Q: The target is a PiggyBac transposable element-derived protein domain-containing protein from Penicillium, possibly just one domain of it, and the binder is an antibody Fv.

Target: MEKKSTTDVFMSIPPEDALEIARGRKTNVYRSYPLPATVRRIWFYTTAPLQFIEYVVCISHNELESNTGAKQSTYGYNIHQVWMLKHPIYLHQAISRGILKAPPRKYCWATQSFLDSCPFYRQYPVRGPKEIVW

Starting design: VH: EVQLVQSGAEVKKPGSSVKVSCKASGGSPDAVIYSWVRQAPGQGLEWMGGILPSYDITNYAQKFQGRVTITADESTSTAYMELSSLRSEDTAVYYCARDVLPVRLIDSWGQGTLVTVSS VL: NFMLTQPHSVSESPGKTVTISCTRSSGNIGYYFVYWYQQRPGSAPTTVIYRNNKRPSGVPDRFSGSIDSSSNSASLTISGLKTEDEADYYCQSWDPSLDAPVFGGGTKLTVL

How does this design sit?

A: Every structure and binding effect here is computed rather than measured. Numbering is sequential along each chain, and binder residues are marked VH or VL.

VH I33, L52, Y55, I57 and L101 gather along the target's strand and loop from Y124 to K130, where VH D30 pairs with target R127. VH P102 meets target A22, R23 and Y55, and VH R104 rests on target M84. VL covers the target's K86 to Q93 stretch, with salt bridges from VL D99 to target K86 and from VL R51 to target E54.

Q: Is VL R51V a predicted improvement or a regression from the start?

A: A large regression. The CDR-L2 arginine pairs with target E54, whereas valine is short and uncharged. Losing that pair may be the cause, but the variant cannot be placed reliably on the target, so its contacts are unknown.

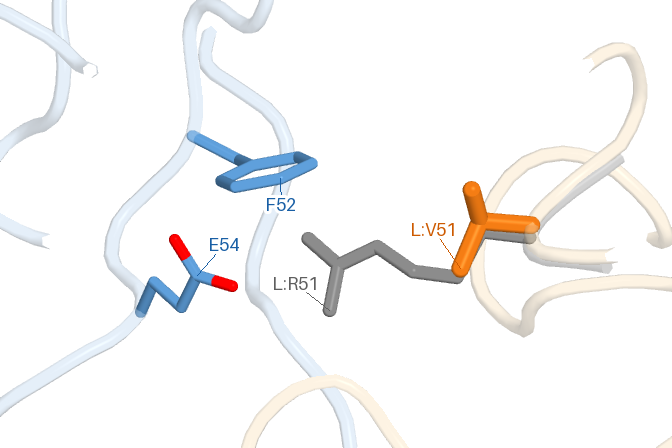
VL R51V laid onto the earlier pose, with the old side chain gray, the new one orange, and target F52 and E54 blue. Dashes in these pictures mark polar contacts in a single prediction; the description keeps to bonds found in a majority of the models.

Q: Does VL Y31I retain, exceed or fall short of the running best's predicted binding?

A: It retains it. Isoleucine lies against Q93 on a target helix, as tyrosine does, suggesting that the ring is dispensable. VH R104 also gains a hydrogen bond to target Y124. Edits that only tie are not carried forward.

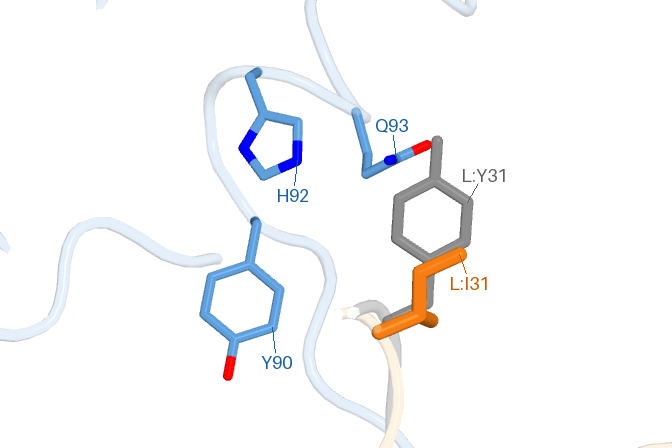
VL Y31I beside target Y90, H92 and Q93.

Q: Is VH P29F positive, negative or null for predicted affinity?

A: Null, most likely. Neither residue at this CDR-H1 position keeps hold of the target, so the added ring seems to have nothing to cover.

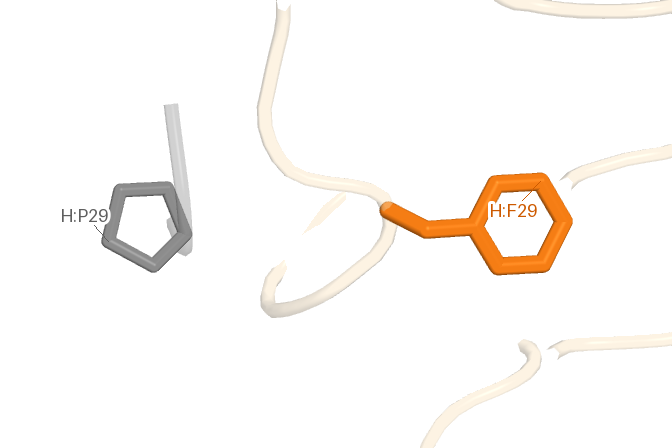
VH P29F, with the old binder laid onto the new pose and no target residue close enough to draw.

Q: If we make VL W94D, do we lose affinity?

A: No, we are predicted to gain it, and this variant becomes the running best. Both residues at this CDR-L3 position sit against target H87. A small, polar side chain may suit that loop histidine better than a bulky indole, though the unchanged contact leaves the gain unexplained.

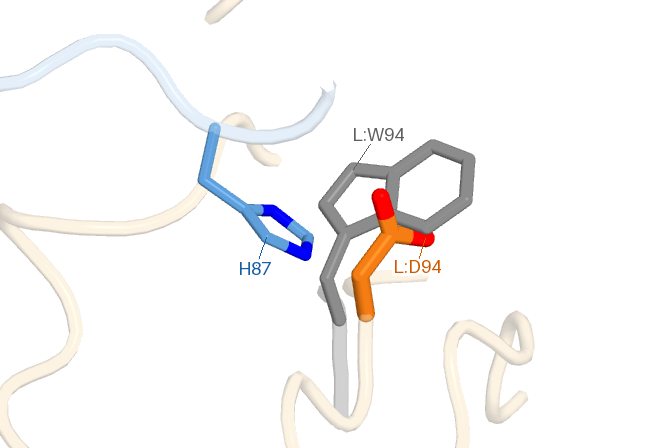
VL W94D beside target H87.

Q: Is VL Y32L an improvement or a regression over that running best?

A: A predicted regression. Tyrosine leans on target H87, while leucine finds no lasting partner. VH Y55 picks up target V126, but that apparently does not make up for releasing the histidine.

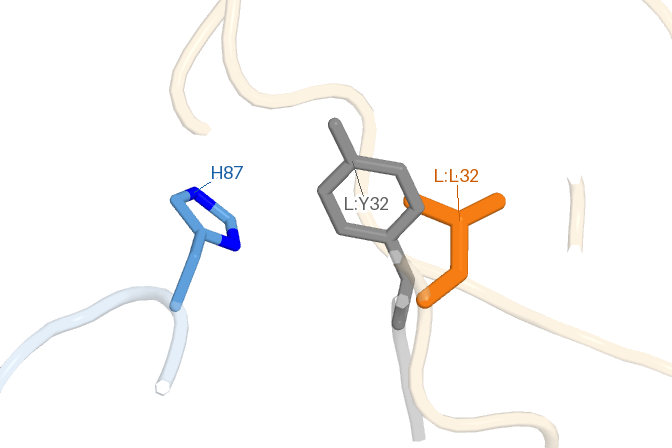
VL Y32L with target H87.

Q: Does VH A31P match, exceed or fall short of the running best?

A: It exceeds it in modelled binding, and joins VL W94D in the running best. Alanine only grazes target P125 and V126, whereas proline settles against V126. Its ring offers the valine more nonpolar surface and may also steady CDR-H1.

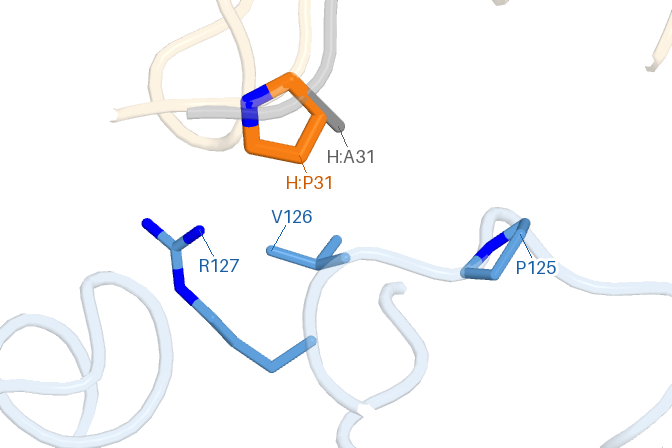
VH A31P beside target P125, V126 and R127.

Q: How does VL Y31E rate for predicted affinity?

A: Negative, most likely. Tyrosine now lies against target H92 and Q93. Glutamate keeps Q93 and adds a hydrogen bond to it, but loses H92. Since isoleucine is tolerated, this spot may prefer nonpolar bulk to a negative charge.

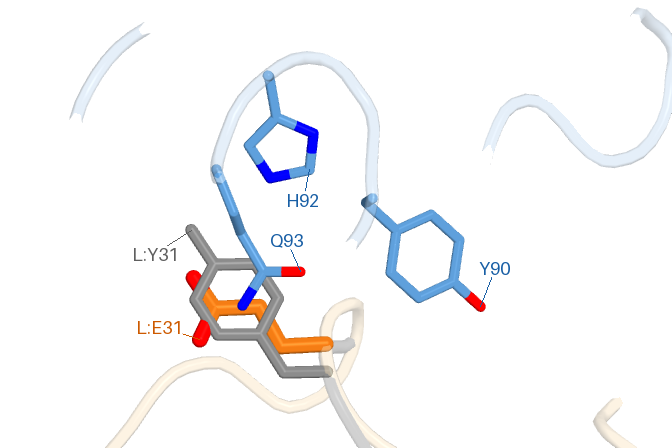
VL Y31E with target Y90, H92 and Q93.

Q: Does VH P102L cost affinity?

A: No, predicted affinity rises, and the edit is carried forward. In CDR-H3, proline touches target A22, R23 and Y55. Leucine keeps A22 and trades the others for L19 and V126, plausibly filling a hydrophobic patch between helix and strand.

The surroundings shift too. VH L101 gains target M84 and Y124, and VH R104 takes over the salt bridge to target E54 from VL R51. VH D30 parts from target R127, and VL F33 from target F52. The benefit may reflect this whole rearrangement.

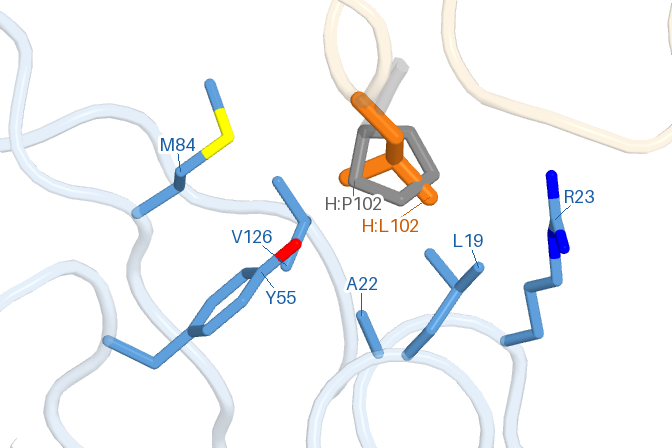
VH P102L among target L19, A22, R23, Y55, M84 and V126.

Q: Is VH R104I a step forward or back?

A: A step back in predicted binding. Isoleucine preserves the contacts with target M84 and P88, but cannot reproduce arginine's salt bridge to target E54 or its hydrogen bonds to the backbone of target L85 and K86. Those polar links seem to outweigh the new contacts of VH L102 with target Y55 and VL F33 with target F52.

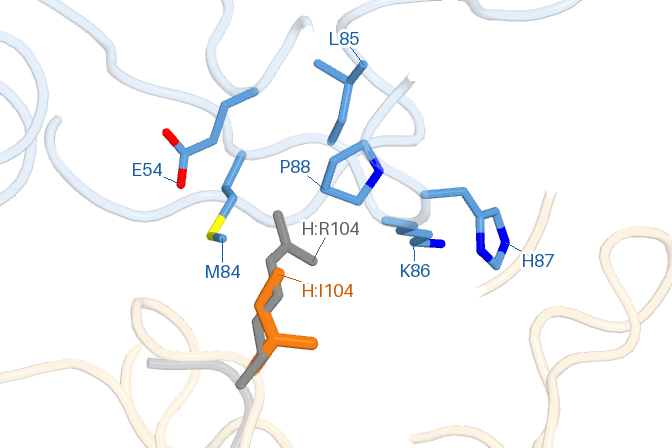
VH R104I with target E54 and M84 through P88.

Q: Does VH S54K retain, exceed or fall short of the running best's computed binding?

A: It retains it. In CDR-H2, serine just brushes target K130, while lysine hydrogen-bonds to the backbone of target V126. The VH Y55 backbone also bonds to target K130, and VH L101 reaches target V126. These additions bring no evident benefit, perhaps because holding a flexible lysine still has a cost.

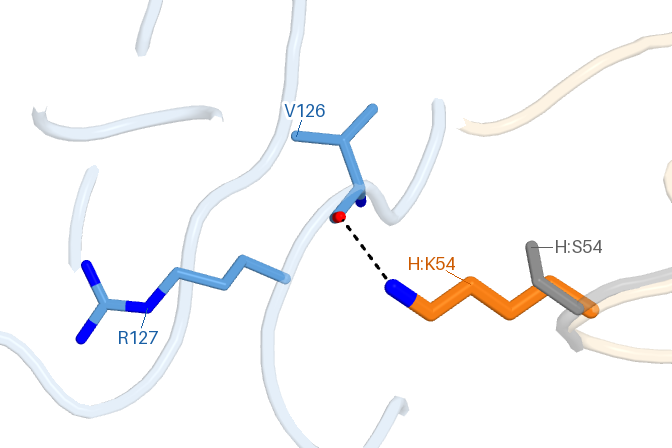
VH S54K beside target V126 and R127.

Q: Is VL Y32E positive, negative or null?

A: Most likely null for predicted affinity. Glutamate stays against target H87, like tyrosine, and adds a hydrogen bond to it. VL P96 also meets that histidine, and VL F33 regains target F52. Set beside the leucine variant, this suggests that engaging the histidine matters more than being aromatic.

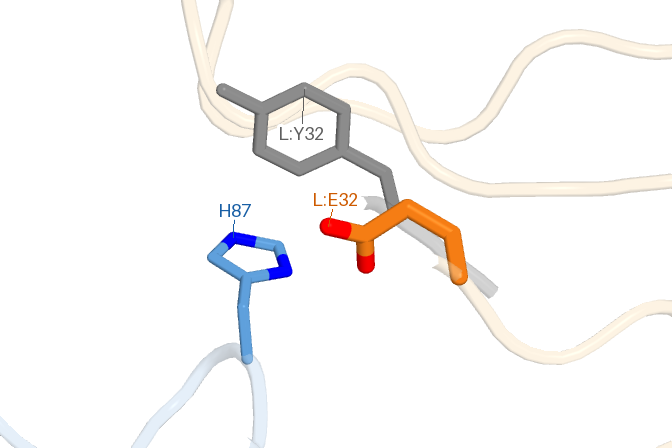
VL Y32E beside target H87.

Q: If we make VH L102F, does affinity fall?

A: No, it is predicted to hold. Phenylalanine keeps leucine's partners, target L19, A22 and V126, and adds target R23 and M84. Meanwhile VH P31 loses target V126, so gains and losses may cancel.

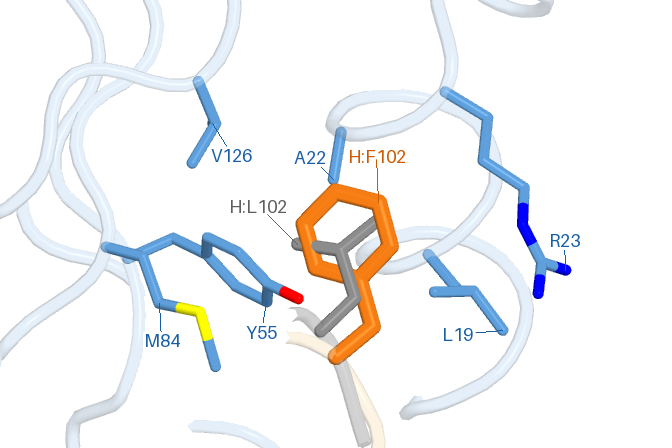
VH L102F among target L19, A22, R23, Y55, M84 and V126.

Q: Is VL D99E an improvement or a regression?

A: Neither; its modelled binding is on par. The longer acid keeps the salt bridge to target K86 without aspartate's close packing. The charge pair is probably what counts.

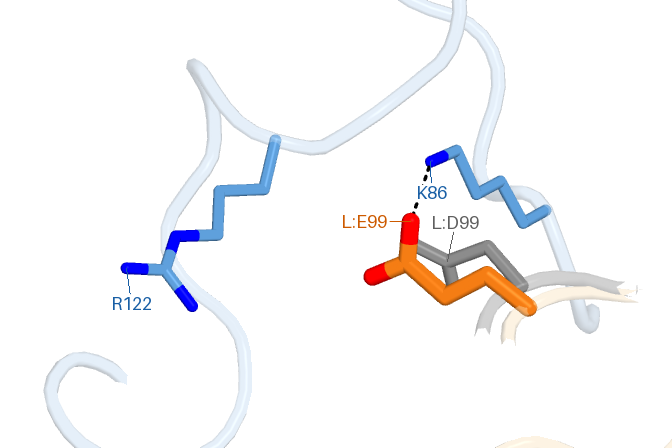
VL D99E with target K86 and R122.

Q: Does VH P29S match, beat or trail the running best?

A: It is expected to match it. Like proline and phenylalanine, serine makes no consistent contact with the target, which may explain this position's indifference.

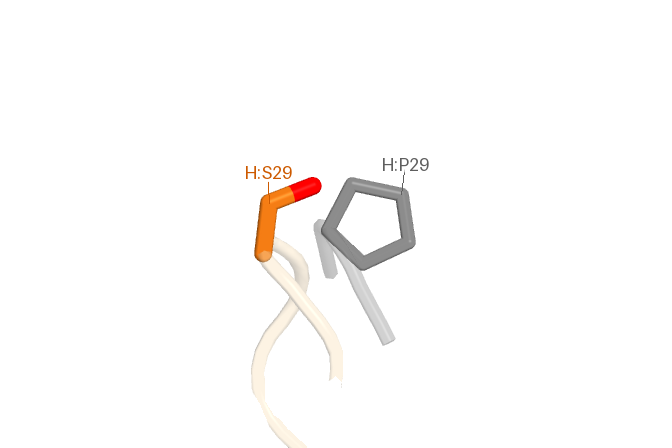
VH P29S, with no target residue near enough to draw.

Q: How does VL Y31F rate for computed affinity?

A: Null, most likely. Tyrosine by now touches target Q93 and R97, and phenylalanine keeps only Q93. The hydroxyl and the arginine contact appear to add little, consistent with the isoleucine result.

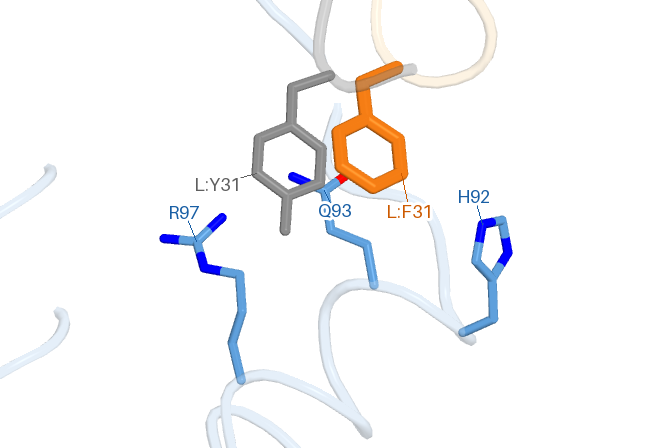
VL Y31F beside target H92, Q93 and R97.

Q: Do we lose affinity with VL D94Y?

A: No, predicted affinity is kept. Tyrosine rests on target H87 as aspartate does, although VH P31 slips off target V126. Neither negative charge nor small size seems essential, so the earlier gain may owe more to removing tryptophan.

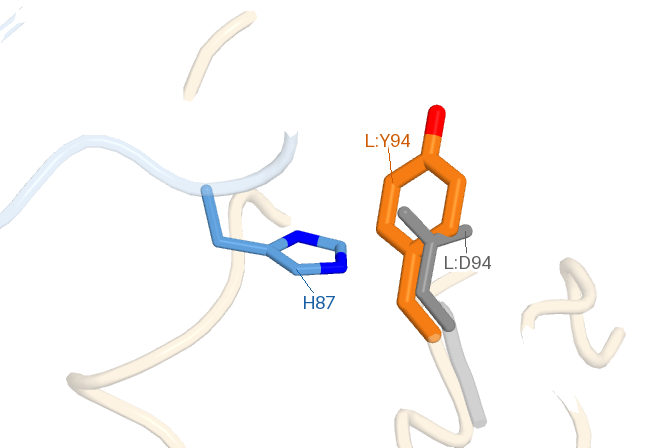
VL D94Y beside target H87.

Q: Which design comes out best overall?

A: The one carrying VL W94D, VH A31P and VH P102L: VH: EVQLVQSGAEVKKPGSSVKVSCKASGGSPDPVIYSWVRQAPGQGLEWMGGILPSYDITNYAQKFQGRVTITADESTSTAYMELSSLRSEDTAVYYCARDVLLVRLIDSWGQGTLVTVSS VL: NFMLTQPHSVSESPGKTVTISCTRSSGNIGYYFVYWYQQRPGSAPTTVIYRNNKRPSGVPDRFSGSIDSSSNSASLTISGLKTEDEADYYCQSDDPSLDAPVFGGGTKLTVL

It is predicted to bind far better than the start, and its interface is modelled with confidence.

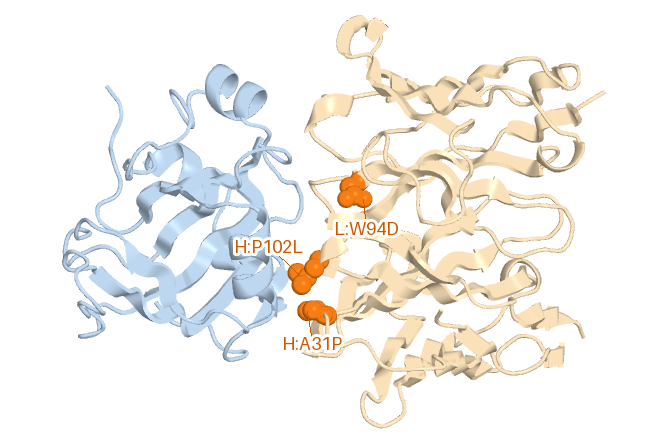
The whole final complex, with the target pale blue, the binder pale orange, and side chains that differ from the start as orange spheres.

Q: What does this target want from a binder?

A: The predictions favor nonpolar cover for target L19, A22 and V126, with leucine or phenylalanine at VH 102 and proline at VH 31. VH I33, L52, Y55, I57 and L101 line the target's Y124 to K130 stretch, though no edit tests them.

Around the target's L85 to P88 loop, they favor arginine at VH 104, which bonds to the backbone and pairs with target E54. They also favor either acid at VL 99 for target K86, while target H87 suits tyrosine or glutamate at VL 32 and aspartate or tyrosine at VL 94. Against target Q93, VL 31 does best with a sizeable uncharged side chain. VH 29 and VH 54 tolerate the substitutions tried.

The predictions argue against glutamate at VL 31, leucine at VL 32 and tryptophan at VL 94. They also discourage trading an arginine that pairs with target E54 for a shorter hydrophobic residue.